Substitutions in an antibody Fv against a plasmid maintenance system killer protein

The target was a bacterial plasmid maintenance system killer protein. Its site was a mostly helical surface mixing hydrophobic and charged residues.

Target sequence: MIKNIVGKITKDIAGKGTSKKFPKKLNDRAIFILMALSDVNDFKDLKKICEPPSLKIHKLKGSMKDYWSITIQKPWCIIFKYHRGDFIDVEIGDYHD

Starting Fv: VH: QVQLLESGAELARPGASVKLSCKASGYTFTDHIMQWVRQRPGQGLEWIGAILPSDGATRYSQKFKGKATLTADTSSSTASMQLSSLASEDSAVYYCARVYGEDSYWGQGTSVTVSS VL: DIQMTQSPSSLSASLGGKVTITCKANQDLDGDLAWYQHKPGKGPRLLIYYADELQSGISSRFSGSGSGRDYSFSISNLEPEDAATYYCLQAELGRLTFGGGTKLEIK

Backbone model:
């Protein structure tokens, strides 16, 4: 379950399906990933999301070690924390790593 | 211009399966979610599910899990829905659609009739 | 899951008149609600999106309003071609939720 979303891009995509600061051709892929996250109920469901072919998910390192990342299309990603079936601080961003 | 062209009417017996198709043109097929919606006689519109053709990922309404299977063929820009274990309540008009915000593109509808 | 209650389920009105249809959600939609017209043998047609935005090519006789959980749709100056079934639609995260529909008959 998505507990909260962070940032204007994420709020615009989740609500309106588009954002001025986000490539329009990526709207539907971003929406589909958010829909996939909202369907997760527990840790086993999170493991299913990590399996191909639907989503590519990985855990971040260093100062962001509590975060997971799903690539939309480089450099665009969705990041979040995960706790007991809930996705916290879900954010779309342009991350150069 | 965006067009969604659905396959022709289907007549099926109870317990059979049918596969409906929706050919897209006028846009980049792989960039957009394809929705499936039905309307039973005298009933409202019901969402069945969605597919993202670029990777084949699907989501289904809870009511249609196990009933509908969505696929996409990117080489032909064609989305398909297989309906299994057909029953009389599956008699309906089925639409494919590309719908979000101001985007609204619908197929003409495919009639499925399930009769003994 | 989002659920929407659309009212009334049917109504009858005279040419040149005005009708109003309502849609109530079980949670806040932040204005992300559309209104569709559906006639037999055709795909649904988008009239209003984002609660109050008129779709390109649609007559200004159609209007929408509302926020939060409560939304309204109106047709003024009714014409014979307005006889149809009307639906509210919400697309949260790509999931489509339809209201129950309102069948409009023109006397």

All structures and outcomes were computed predictions, not measurements, and real binding may differ. Numbering is sequential along each chain. Binder residues are marked VH or VL, and unmarked residues are the target's.

The first variant, I to L at position 33 in VH CDR1, was predicted to bind far worse than the start. The isoleucine had rested against D28, I31 and F32, with its backbone hydrogen-bonded to D28. The leucine variant could not be placed reliably, so a need for isoleucine's beta-branched shape was only an inference.

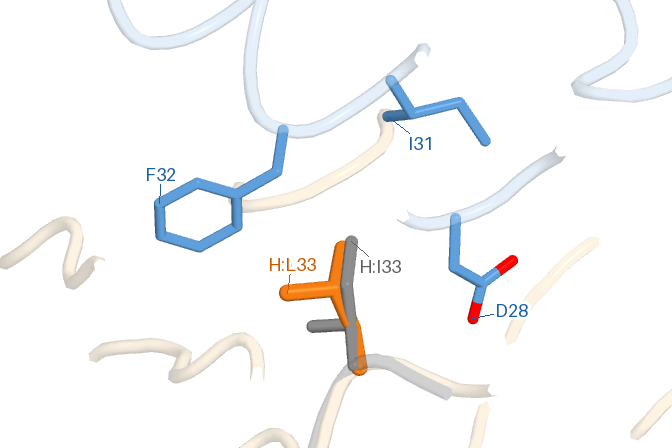
I to L at VH position 33, overlaid on the earlier pose near D28, I31 and F32, with the old side chain gray, the new one orange and target residues blue. The close-ups each come from a single predicted structure, whose polar contacts are dashed; the discussion ignores those that don't recur across predictions.

With D to H at position 32 in VL CDR1, the modelled interface improved. Aspartate had contacted only G15, whereas histidine also reached K16, suggesting that a ring covered this stretch better than a short carboxylate. This became the working design.

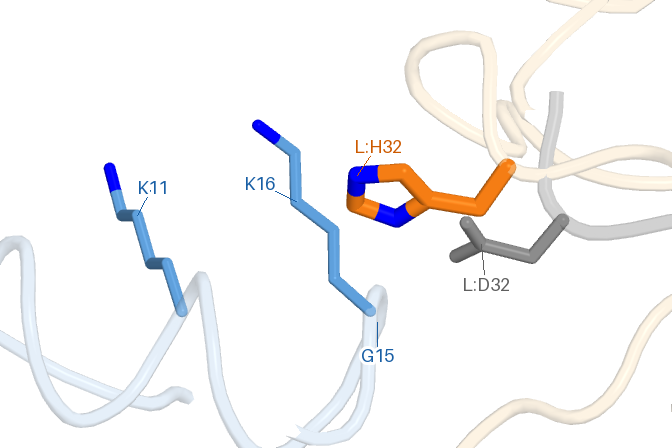
D to H at VL position 32, with K11, G15 and K16.

L to V at position 52 in VH CDR2 made binding far less likely, by the model, and was dropped. Leucine had lain against R29 and F32. Valine may have been too short to reach them, though the variant's pose was too uncertain to tell.

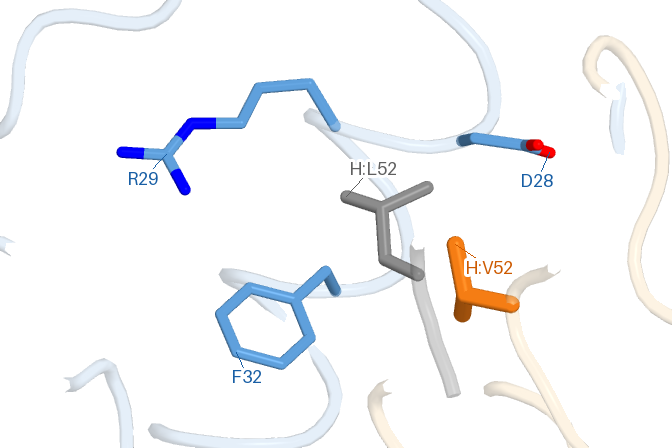
L to V at VH position 52, with D28, R29 and F32.

The next variant combined D to E at position 55 in VH CDR2, Y to V at position 50 in VL CDR2 and R to E at position 95 in VL CDR3. The modelled interface deteriorated sharply. VH E55 kept the salt bridge to R29, but VL V50 only grazed K16, where tyrosine had packed. VL E95 lost arginine's hydrogen bonds to S38 and the M35 backbone, and its salt bridge to D39. Reversing the charge near D39 was a plausible cause, though not isolated. A new salt bridge from VH E102 to K24 did not compensate, and nothing was kept.

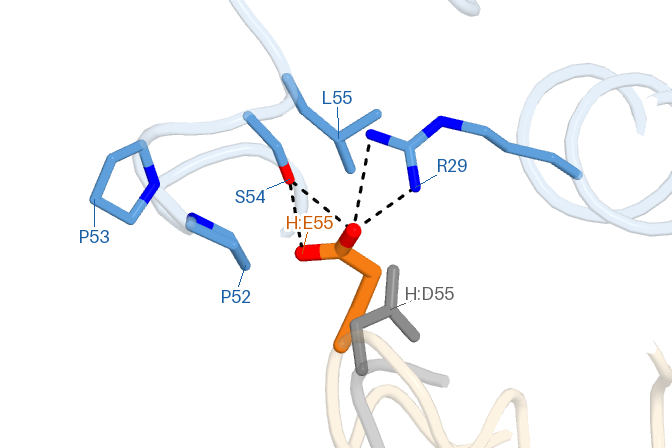
D to E at VH position 55, with R29 and nearby target residues.

L to I at position 93 in VL CDR3 was predicted to bind much worse and was discarded. Leucine had touched A14 and L34 and shared a backbone hydrogen bond with A14. Branching closer to the backbone may have disturbed that fit, but no dependable pose emerged to confirm it.

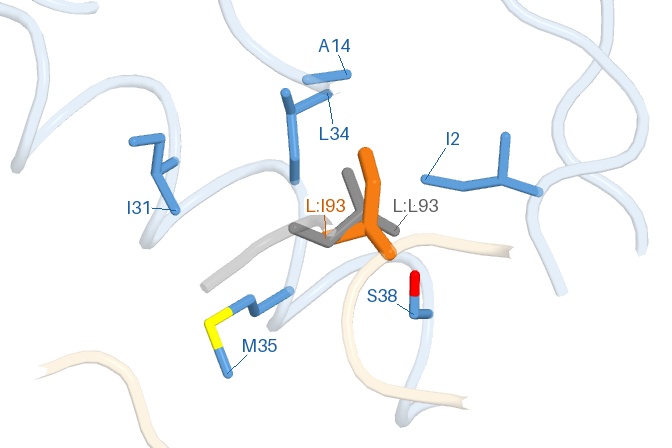
L to I at VL position 93, with A14, L34 and M35.

Another variant changed H to S at position 32 and I to L at position 33 in VH CDR1, plus Y to E at position 100 in VH CDR3. Predicted binding worsened, and the working design stood. VH position 32 stayed marginal, while VH L33 held D28 but lost I31 and F32. VH Y100 had contacted K16, G17 and I31 and hydrogen-bonded to the A14 backbone; glutamate instead brought a negative charge close to D28. Lost packing and repulsion probably outweighed a new salt bridge between VH R98 and D28.

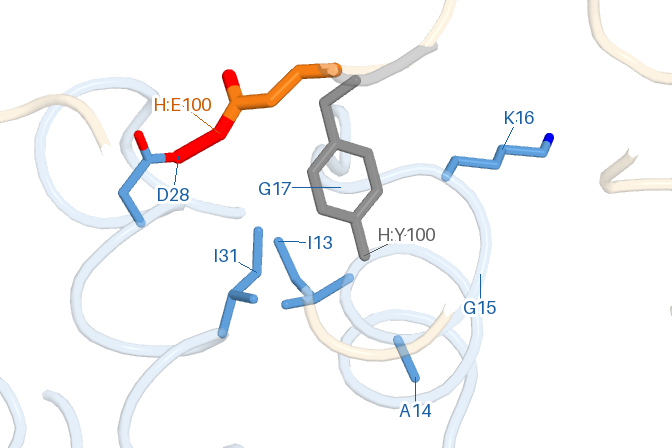
Y to E at VH position 100, with K16, G17, D28 and I31.

In VH CDR2, A to G at position 50, I to T at position 51 and R to M at position 59 together made the modelled interface deteriorate. The first two gave up faint contacts with F32. Methionine still lay against F32 and M35 but could not replace arginine's salt bridge to D39, perhaps the main cost. None was carried forward.

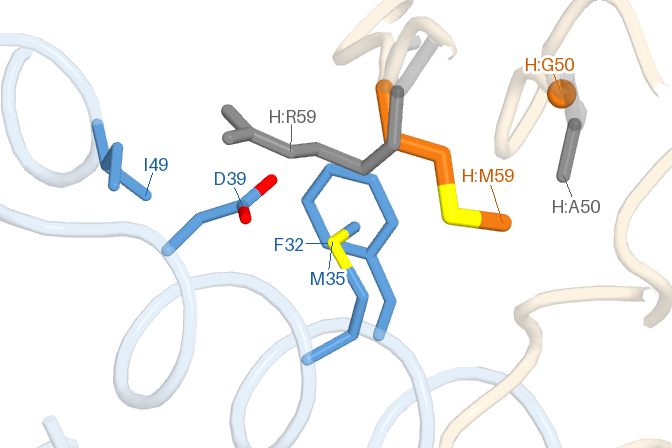
R to M at VH position 59 and A to G at VH position 50, with F32, M35 and D39.

R to Y at position 59 of VH, tried alone, was predicted to bind worse and was set aside. Tyrosine preserved the packing, added I49 and hydrogen-bonded to D39. Both replacements at this position lacked the salt bridge, which suggested that D39 favored a positively charged partner over a neutral one.

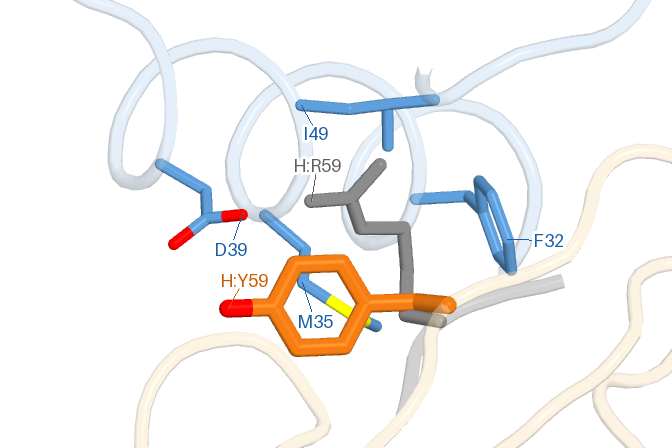
R to Y at VH position 59, with F32, M35, D39 and I49.

L to Y at position 93 in VL CDR3 made binding more likely, by the model. Tyrosine retained leucine's packing against A14 and L34 and extended to I2, I5, M35 and S38. Wider coverage of this largely hydrophobic patch apparently outweighed the hydrogen bonds that VL R95 lost to M35 and S38. The substitution joined VL H32 in the working design.

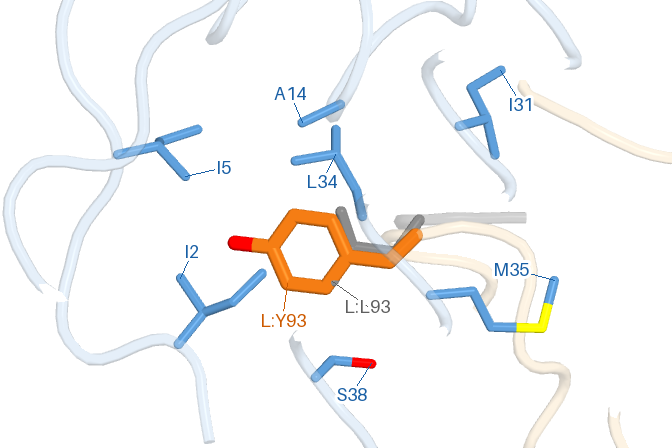
L to Y at VL position 93, with I2, I5, A14, L34, M35 and S38.

Next door, G to Y at position 94 of VL caused a large deterioration in the modelled interface and was rejected. Glycine had only brushed I31 and M35; tyrosine pressed against both and hydrogen-bonded to D28. However, VH I33 lost I31 and VL Y93 lost I5. The ring may have crowded its neighbors, or the loop may have needed glycine's flexibility.

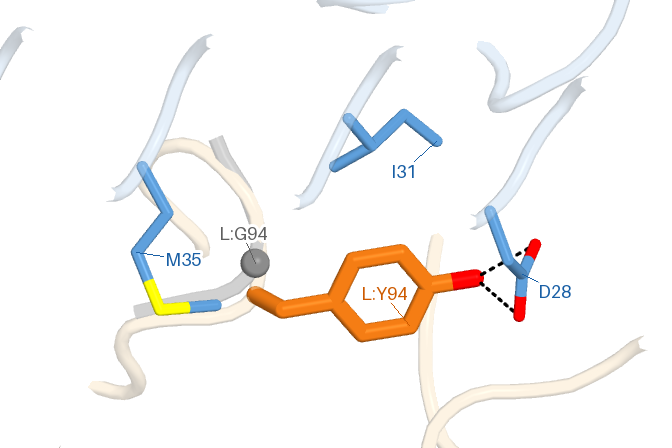
G to Y at VL position 94, with D28, I31 and M35.

A variant with A to I at position 50 of VH, and E to W at position 92 and Y to M at position 93 of VL, was predicted to bind worse. VH I50 packed more closely against M35, and VL W92 reached I5, A14 and G15, where glutamate had made no lasting contact. But VL M93 lacked tyrosine's contacts with I5, M35 and S38, and VH I33 came away from I31 and F32. The added bulk may have unsettled existing packing, though no single substitution could be blamed. All were dropped.

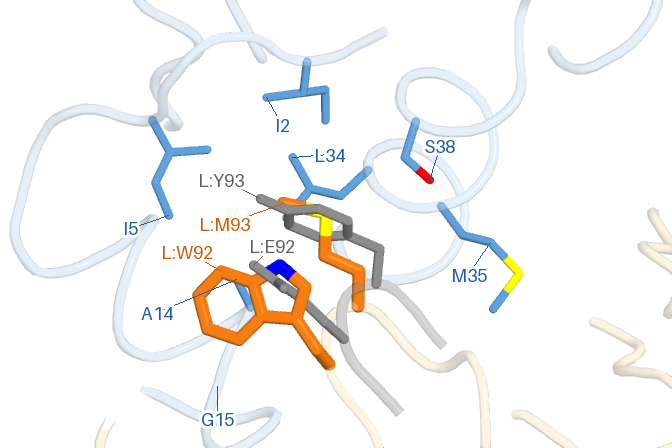
Y to M at VL position 93 and E to W at VL position 92, with I2, I5, A14, G15 and L34.

S to Q at position 54 in VH CDR2 left predicted binding about the same and was not kept. Glutamine hydrogen-bonded to R29, which serine had scarcely reached. With R29 already paired to VH D55, another polar partner may have added little.

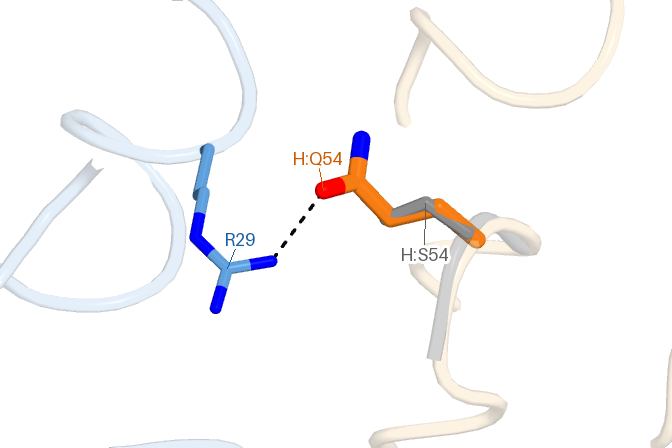
S to Q at VH position 54, with R29.

After Y to S at position 50 in VL CDR2, the modelled interface neither improved nor deteriorated appreciably. Tyrosine's packing against G15 gave way to a glancing contact with K16, while VH R59 gained I49 and VL Y93 lost M35. The ring seemed dispensable in this background, but it stayed in the working design.

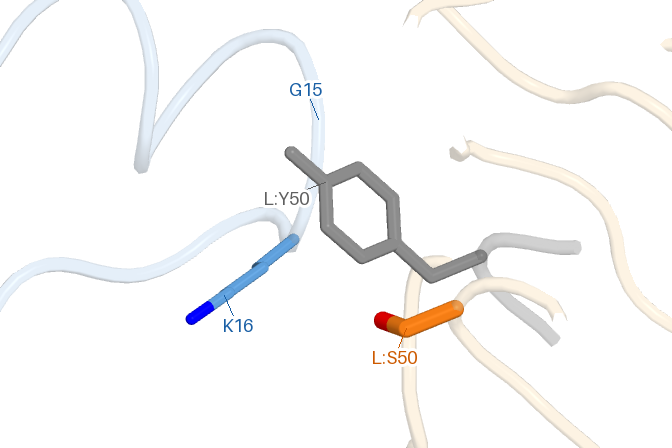
Y to S at VL position 50, with G15 and K16.

T to R at position 58 in VH CDR2 left binding about as likely, by the model, and was not adopted. Both residues only skimmed F32, and the new charge found no target partner.

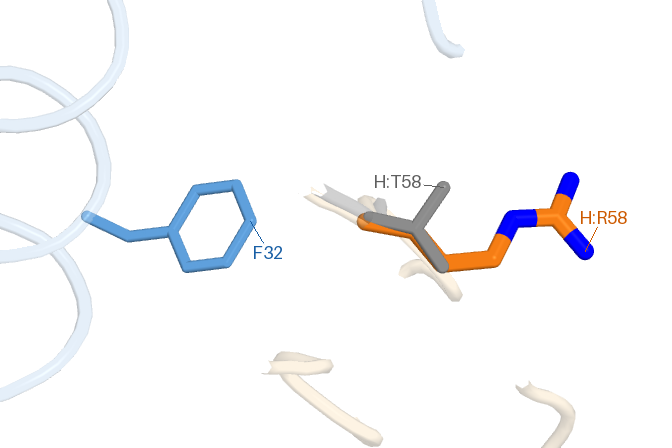
T to R at VH position 58, with F32.

With D to Y at position 31 in VH CDR1, predicted binding was essentially unchanged. Either side chain lay against K25, suggesting a contact with little chemical preference. Aspartate was retained.

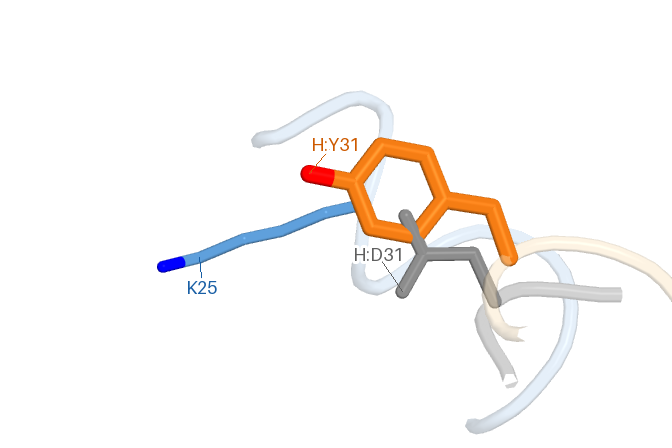
D to Y at VH position 31, with K25.

T to A at position 58 and Y to Q at position 100 of VH were combined with E to I at position 92 of VL, and the modelled interface improved. VH Q100 gave up tyrosine's contacts with A14 but kept G17 and I31 and hydrogen-bonded to D28. Its neutral amide could donate a hydrogen bond where glutamate had presented a like charge. VH A58 remained peripheral, and VL I92 came lightly against A14 and G15. Elsewhere, VL H32 and VL Y50 regained K16, the latter also bonding to its backbone. The gain could not be assigned to any one substitution, and all three were kept.

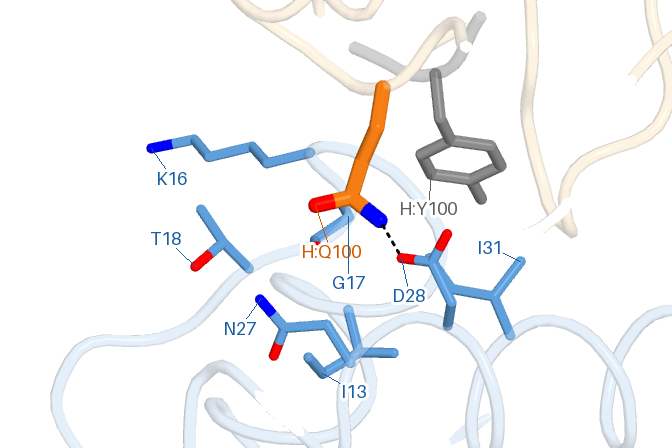
Y to Q at VH position 100, with G17, D28 and I31.

That variant was the best overall, with a confidently modelled interface, and was predicted to bind far better than the start. In VH it carried T to A at position 58 and Y to Q at position 100. In VL it carried D to H at position 32, E to I at position 92 and L to Y at position 93.

Final Fv: VH: QVQLLESGAELARPGASVKLSCKASGYTFTDHIMQWVRQRPGQGLEWIGAILPSDGAARYSQKFKGKATLTADTSSSTASMQLSSLASEDSAVYYCARVQGEDSYWGQGTSVTVSS VL: DIQMTQSPSSLSASLGGKVTITCKANQDLDGHLAWYQHKPGKGPRLLIYYADELQSGISSRFSGSGSGRDYSFSISNLEPEDAATYYCLQAIYGRLTFGGGTKLEIK

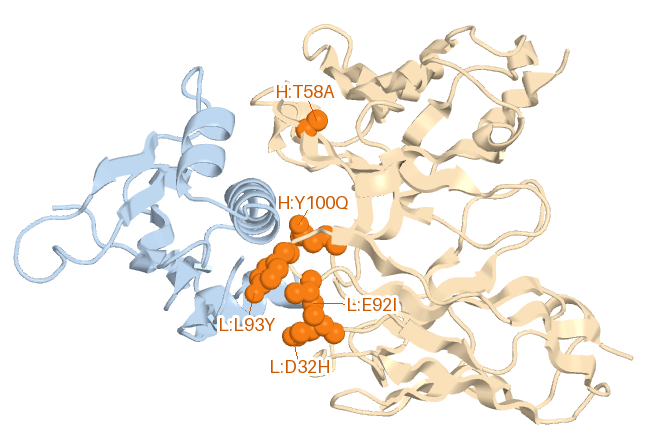
The final complex, with the target pale blue, the binder pale orange and side chains that differ from the start as orange spheres.

The predictions favored a binder that covered I31 and F32 with well-fitted hydrophobic side chains, namely VH I33 and VH L52, and spread a large aromatic, VL Y93, across I2, I5, A14 and L34. Around these they favored complementary charges, with VH R59 and VL R95 facing D39 and VH D55 facing R29. Histidine at VL position 32 suited G15 and K16, and a neutral hydrogen-bond donor at VH position 100 appeared to suit D28, although it was tested only in combination.

The model argued against shortening VH L52, altering the branching at VH position 33 or VL position 93, and replacing VL G94 with a bulky ring. It also disfavored removing positive charge near D39 and, less certainly, adding negative charge near D28. Extra contacts brought no predicted benefit in variants where VH I33 lost its hold on I31.